Biochemist: The target is a TlpA family protein disulfide reductase: MKWPGGNGPGGNGGGVTPPHTQGGEMAAFVKKSPPEAVVPIKFEDGEGKALTLDAFKGKVVLLNLWATWCAPCRKEMPALDRLQGQVGGADFEVVALSVDRAGAKAGQKFLTETGVKNLKLYADATARMGSELRAVGLPTTLLLDRQGREIGRLVGPAEWDSAEAVALVKAAVSGK

The starting minibinder is: MDIYELLWEAFVYSEGYPEYLQELAKKFSIEEIIKALKEGGLDPSKKDPNKYKGFLKFYDEFMKKLKELKQ

Predicted structure:
Amino acid sequence: MKWPGGNGPGGNGGGVTPPHTQGGEMAAFVKKSPPEAVVPIKFEDGEGKALTLDAFKGKVVLLNLWATWCAPCRKEMPALDRLQGQVGGADFEVVALSVDRAGAKAGQKFLTETGVKNLKLYADATARMGSELRAVGLPTTLLLDRQGREIGRLVGPAEWDSAEAVALVKAAVSGK
Amino acid sequence: MDIYELLWEAFVYSEGYPEYLQELAKKFSIEEIIKALKEGGLDPSKKDPNKYKGFLKFYDEFMKKLKELKQ
């Protein structure tokens, strides 16, 4: 199991893990100050059309890396779909990018079966995009400004339609 | 392979070959790996344990395995 963990052998040795801070829904969001350029990445839409992030120029993008085998990715997908429905448009898009090595059909089947209404499928079947973006887990979600620079990221699931998440997205839309 | 390529294969695609975990442990210190995870956005101290229990358990198990390989 890739994420989140399973049962492992024996107990941990060595030091004590500090208690985790309780916070708002976006407490785990790590800001990039100043916003950072993102390396060129190539991916496809659900019809196999080749794309880069240039296709989203002028929009704030919430780039979500996920896979069909990733349980916390699947758990958060309805909230991402609701966020897209509430805020999506000329100024904002959720880009749900599957890194399934099985290809785009796996991700499309999942979105269809779960009744996703607003999200489009994007995919990178090479699954190399994770390392190119320095993603260290799934899901990983990057918030990109209108120029495609990374404002910040969150590793792990979140309630992306929460008031705090919506405020984060709307602040990016209005401040750029 | 750089540290992010190894982390992607060893940490994210845990179906991966034991060689990625071994190479990661051989090439990089625990401190370097923790720093890369934090730079990639993964800081366990910022995760609500009530929401991220399975994730935090997996993280601890991964670090334990790395430490064992370095002994």

Structural biologist: All the structures here are predictions, and each verdict on binding comes from scoring their interfaces, not from measurement.

Biochemist: What happens when the binder takes Y4K, L37W and F58Y together?

Structural biologist: That mutant is far inferior by the score, so the starting design remains our template, the one to beat. In it, binder Tyr4 rests against target Arg134 and Val136, Leu37 also meets Val136, and Phe58 lies on target Trp3 and Pro4. The mutant has no reliable placement, so contacts cannot show which mutation is responsible.

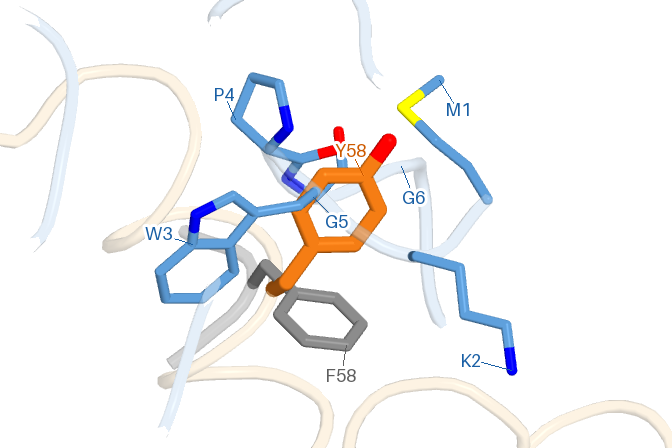
F58Y near target Trp3 and Pro4, with the old side chain gray, the new one orange and target residues blue. Dashes in these pictures mark polar contacts in a single prediction; the text follows the consensus of the predictions, so the two can differ.

Biochemist: What about F55M alone, in the fourth helix?

Structural biologist: It is expected to enhance affinity greatly, and becomes the template. Phe55 packed against target Trp3, while methionine reaches both Trp3 and Val155. The binder shifts, and its Leu42 loosens from target Val136. A flexible hydrophobic chain may allow a better fit than the rigid ring did.

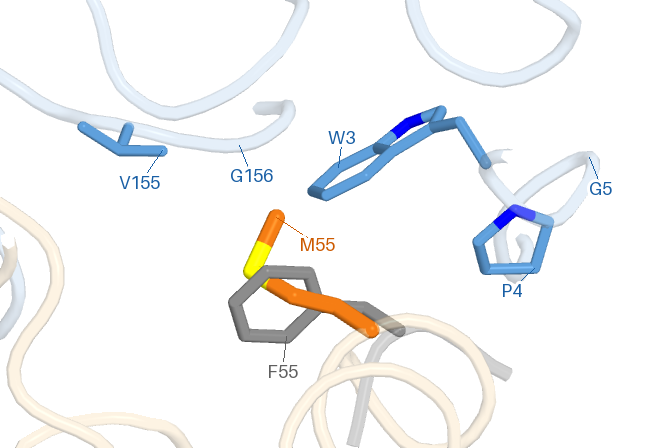
F55M beside target Trp3, Val155 and Gly156.

Biochemist: And adding V12D, L42Y and Y52E?

Structural biologist: The result is far inferior by the score. Binder Val12 trades its packing on target Val136, Gly137 and Leu138 for an aspartate salt bridge to Arg101. Tyr52 lay on target Gly156 and Pro157 and hydrogen-bonded to the proline's backbone, but glutamate makes no lasting contact. Tyr42 gains packing on target Val155, yet in the shifted pose binder Tyr13 loses its hydrogen bonds. Putting charges on two largely nonpolar patches probably costs more than the salt bridge returns.

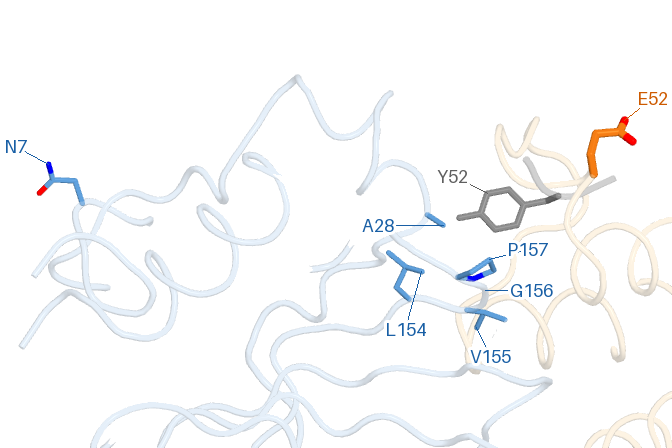
Y52E with target Val155, Gly156 and Pro157.

Biochemist: How do Y4M, L37F and E61K compare?

Structural biologist: They are level with the template by the score, so it stays. Met4 keeps target Arg134 but loses Val136, Phe37 meets Val136 as leucine did, and binder position 61 remains off the interface. Positions 4 and 37 seem to accept other hydrophobic side chains.

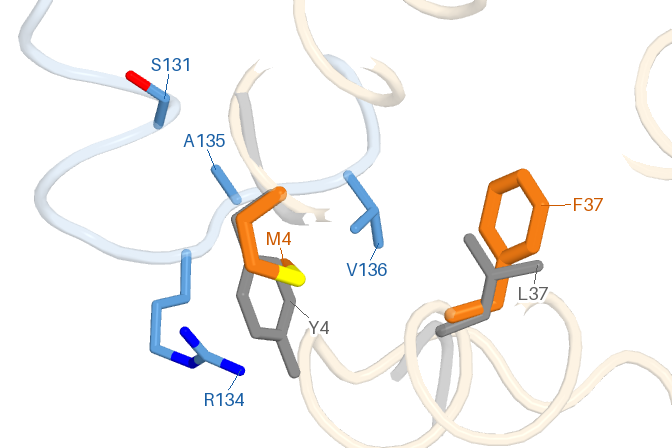
Y4M and L37F around target Arg134 and Val136.

Biochemist: Suppose we combine W8H, G41F and L42K.

Structural biologist: That is expected to reduce affinity sharply, and no dependable pose emerges. Binder Trp8, in the first helix, nestles among target Val99, Gly130, Ser131, Ala135 and Leu138 and hydrogen-bonds to the Ala127 backbone. Histidine would fill less of that space. But Gly41 and Leu42 graze target Val136 and Val155, so bulk or charge in that loop could also be to blame.

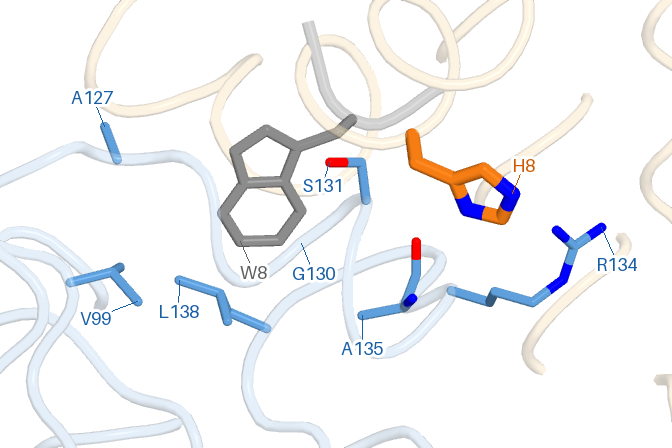
W8H among target Val99, Ala127, Gly130, Ser131 and Leu138.

Biochemist: What do E5M, L42Y and K65E do?

Structural biologist: This mutant is inferior by the score. Met5 touches target Ser131 as glutamate did, Tyr42 packs on Val136 where leucine only brushed it, and position 65 stays out of contact. The pose moves, and binder Lys47 loses its packing on target Ala28. That loss may matter, though the contacts do not single out a cause.

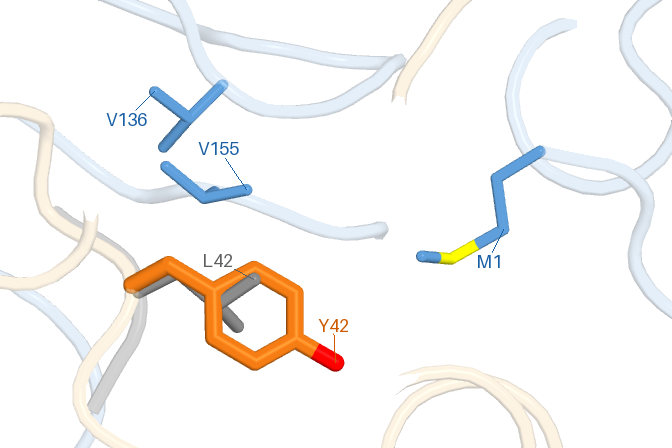
L42Y near target Val136 and Val155.

Biochemist: Next, S14N, K47Y and G54H?

Structural biologist: These are expected to enhance affinity, and all three join the template. Like the lysine before it, loop residue Tyr47 touches target Ala28 and hydrogen-bonds to the Val155 backbone, but it also packs against Val155. Binder Lys46 now reaches Ala28, while Met55 leaves Val155. Neither Asn14 nor His54 contacts the target steadily, so a ring covering that small hydrophobic patch is the likeliest explanation, although this mutant does not isolate it.

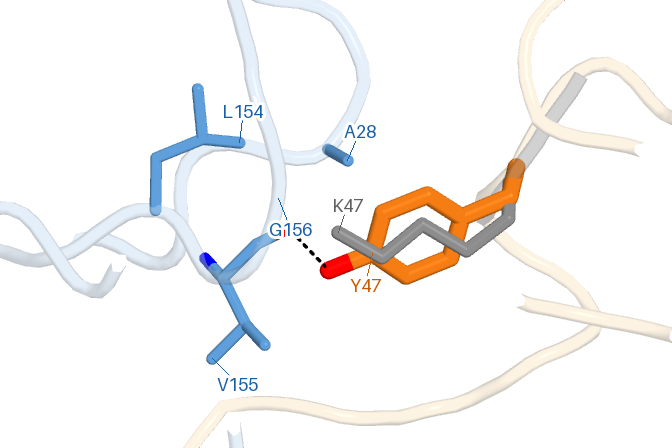
K47Y beside target Ala28 and Val155.

Biochemist: What does Y13K do, at the end of the first helix?

Structural biologist: The score is essentially unchanged, and the template keeps tyrosine. Tyr13 packs on target Trp69, Arg101 and Ala127 and hydrogen-bonds to the backbones of Val99 and Arg101. Lysine keeps only the Trp69 packing and brings its positive charge near Arg101. The contacts suggest a penalty and do not explain its absence.

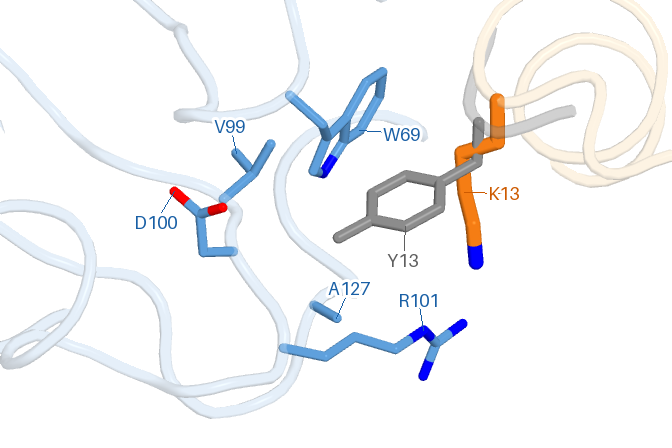
Y13K with target Trp69, Val99 and Arg101.

Biochemist: And Y47F, which removes just a hydroxyl?

Structural biologist: It is expected to reduce affinity. The ring still covers target Ala28 and Val155, but the hydrogen bond to the Val155 backbone disappears. The pose shifts, and binder Leu42 comes off Val155 too. This suggests that the hydroxyl helps hold the loop in position.

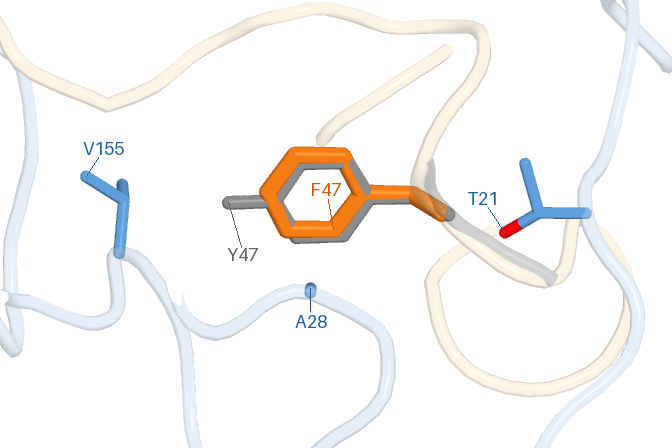
Y47F near target Ala28 and Val155, with the old binder overlaid on the new pose.

Biochemist: How about V12I, E39L and Y47M?

Structural biologist: By the score, that combination is far inferior. Ile12 keeps valine's contacts, and position 39 only skims target Lys32 either way. Met47, however, hardly reaches target Ala28 or Val155 and makes no hydrogen bond. As the binder moves, its Lys46 leaves Ala28, although Met55 gains target Val155 and Gly156. Losing both ring and hydroxyl at 47 is the probable cost.

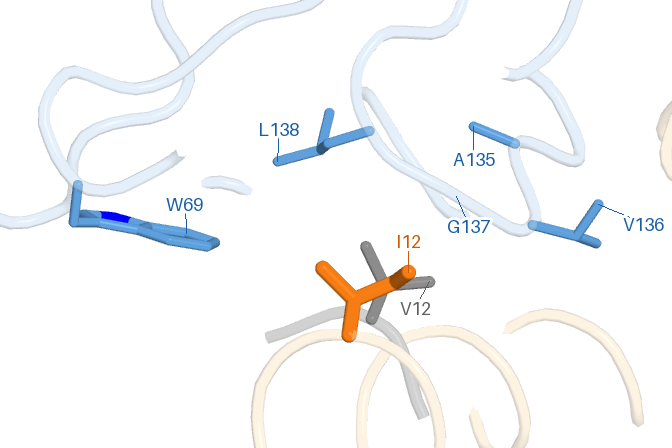
V12I against target Val136, Gly137 and Leu138.

Biochemist: What follows from L42M, K46E and Y52N?

Structural biologist: A large reduction in affinity is expected. Binder residue 42 moves from target Val155 to Val136, Glu46 gives up Ala28, and Asn52 loses Gly156 and Pro157. In the altered pose, even the unchanged Tyr47 loses its packing and hydrogen bond at Val155. A few contacts form elsewhere, but they apparently cannot make up for loosening this side of the interface.

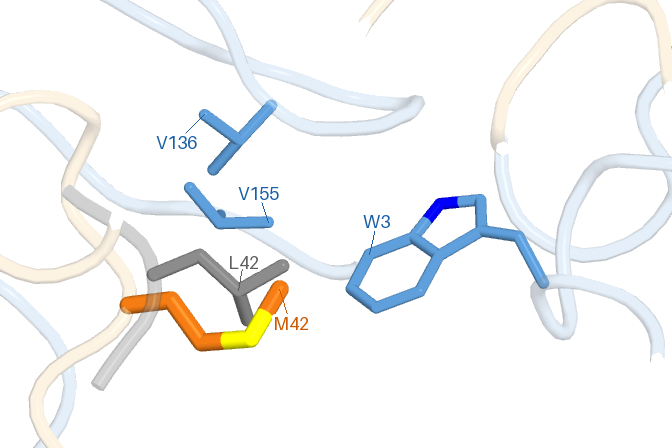
L42M near target Trp3, Val136 and Val155.

Biochemist: What about Y13M by itself?

Structural biologist: It ties with the template by the score and is not carried forward. The pose shifts, and methionine keeps only target Trp69, without tyrosine's backbone hydrogen bonds. Taken with the lysine result, this implies that those bonds are dispensable, and that a long side chain reaching Trp69 may be enough.

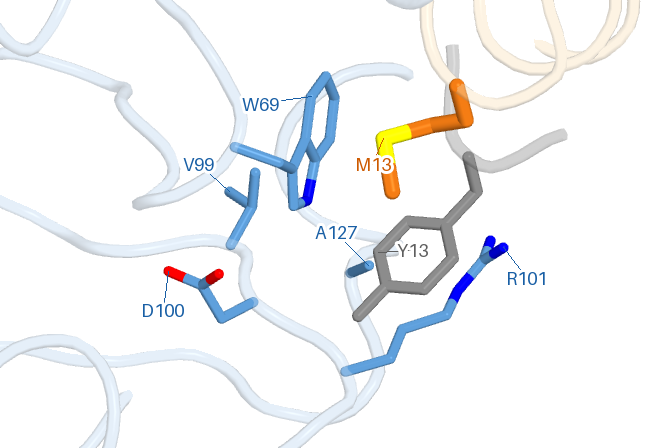
Y13M beside target Trp69, Val99 and Arg101.

Biochemist: And E9D, Y13E and Y52F together?

Structural biologist: They are inferior by the score. Binder Glu9 paired with target Arg101; now Asp9 pairs with Arg128, and Glu13 takes over Arg101 without packing on Trp69. Phe52 keeps target Pro157 but loses Gly156 and the hydrogen bond, and binder Leu42 slips off Val155 as the pose changes. The extra salt bridge seems not to repay those losses.

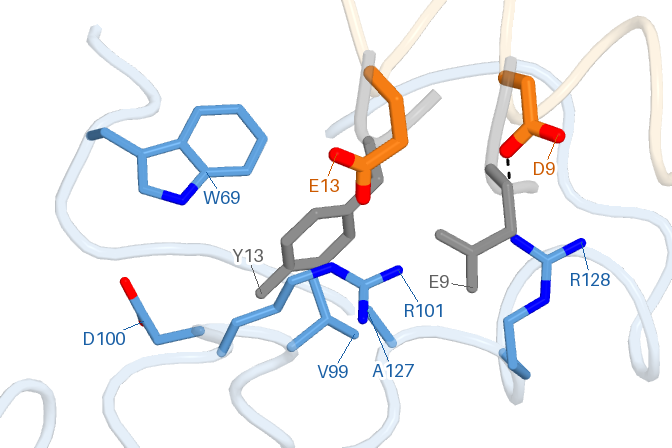
Y13E and E9D with target Trp69, Arg101 and Arg128.

Biochemist: Where do E39D, L42I and Y47I leave us?

Structural biologist: That mutant is expected to reduce affinity substantially. Asp39 still only skims target Lys32, and Ile42 adds Val136 to its Val155 contact. But Ile47 has no stable contact, and binder Lys46 loses target Ala28 in the shifted pose. As with methionine, hydrophobicity alone seems insufficient at 47.

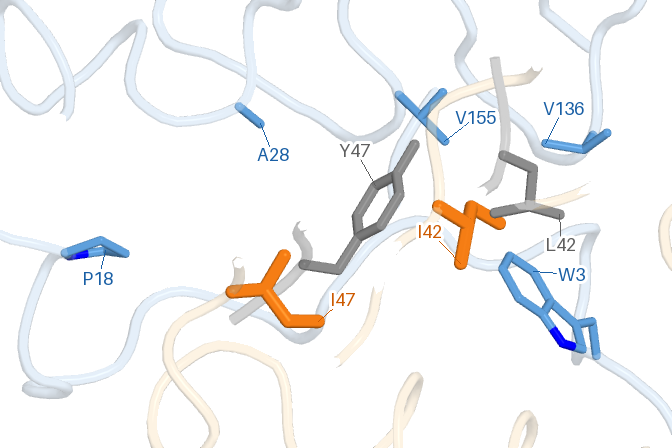
L42I and Y47I near target Ala28, Val136 and Val155.

Biochemist: What if we make E5N, W8Q and G40W?

Structural biologist: The mutant is far inferior by the score, and its placement is uncertain. Glu5 touched target Ser131, and glutamine probably cannot match the broad packing of Trp8. Binder Gly40 also hydrogen-bonds through its backbone to target Arg153, an approach that tryptophan might crowd. Their separate effects are unknown.

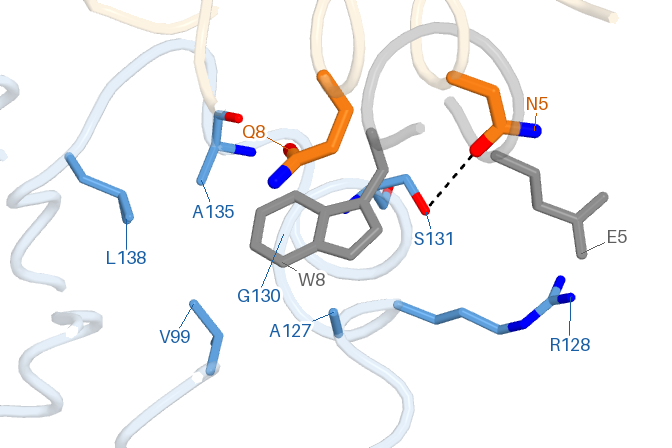
W8Q and E5N near target Ala127, Ser131 and Leu138.

Biochemist: How do L7Y, D48L and Y52F fare?

Structural biologist: They are expected to reduce affinity greatly, with no trustworthy pose to inspect. In the template, Leu7 and Asp48 only brush target Val136 and Gln22, respectively. Phe52 lacks the hydroxyl that likely bonds to the Pro157 backbone, but the earlier mutant carrying it lost less. The other two mutations may therefore contribute, perhaps by disturbing the binder's own structure.

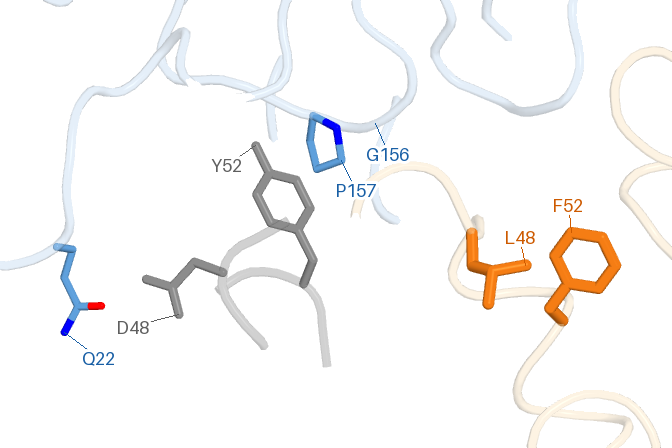
Y52F and D48L with target Gln22, Gly156 and Pro157.

Biochemist: And Y52D alone?

Structural biologist: It is inferior by the score. Tyrosine's packing on target Gly156 and Pro157 and its backbone hydrogen bond all vanish, and the pose shifts. A short, charged aspartate appears unable to replace a ring lying against proline. This single mutation supports what the combinations suggested about Tyr52.

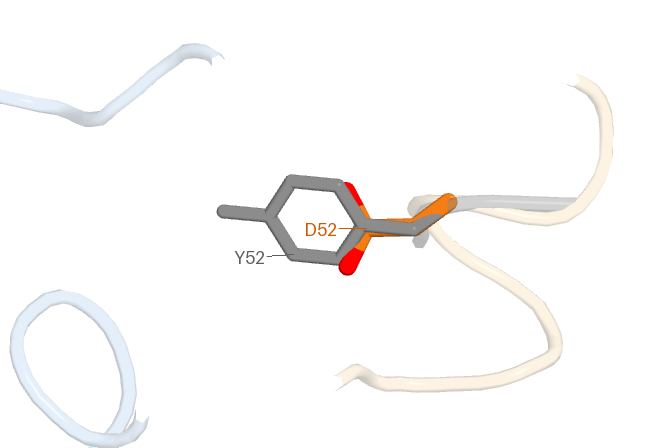
Y52D, with the old binder overlaid on the new pose.

Biochemist: Which design comes out best overall?

Structural biologist: The one carrying S14N, K47Y, G54H and F55M, which has a confidently predicted interface and is far superior to the start by the score: MDIYELLWEAFVYNEGYPEYLQELAKKFSIEEIIKALKEGGLDPSKYDPNKYKHMLKFYDEFMKKLKELKQ

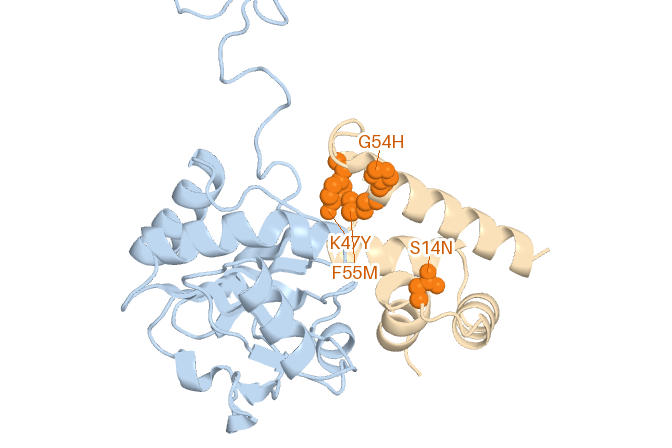
The final complex, with the target pale blue, the binder pale orange and side chains that differ from the start as orange spheres.

Biochemist: So what does this target want from a binder?

Structural biologist: The predictions favor hydrophobic packing secured by hydrogen bonds to the target's backbone. On the first helix, that means a large aromatic Trp8 beside target Gly130 and Leu138, and a nonpolar residue at 12 against Val136 through Leu138, with Glu9 pairing with Arg101. Those preferences are tentative, since none of the three is mutated alone.

The firmer preferences are two binder tyrosines, Tyr47 at target Ala28 and Val155, and Tyr52 at Gly156 and Pro157, each supplying a ring and a hydrogen bond. Methionine is favored over phenylalanine at 55, even though it makes no firm contact in the final model. Position 13 tolerates lysine or methionine, and 4 and 37 appear to accept other hydrophobic residues.

The predictions argue against removing the hydroxyl at 47 or putting an acid at 52. From combined mutations only, they also discourage aliphatic residues at 47, smaller polar residues at 8, charge at 12, and bulk at Gly40 or Gly41.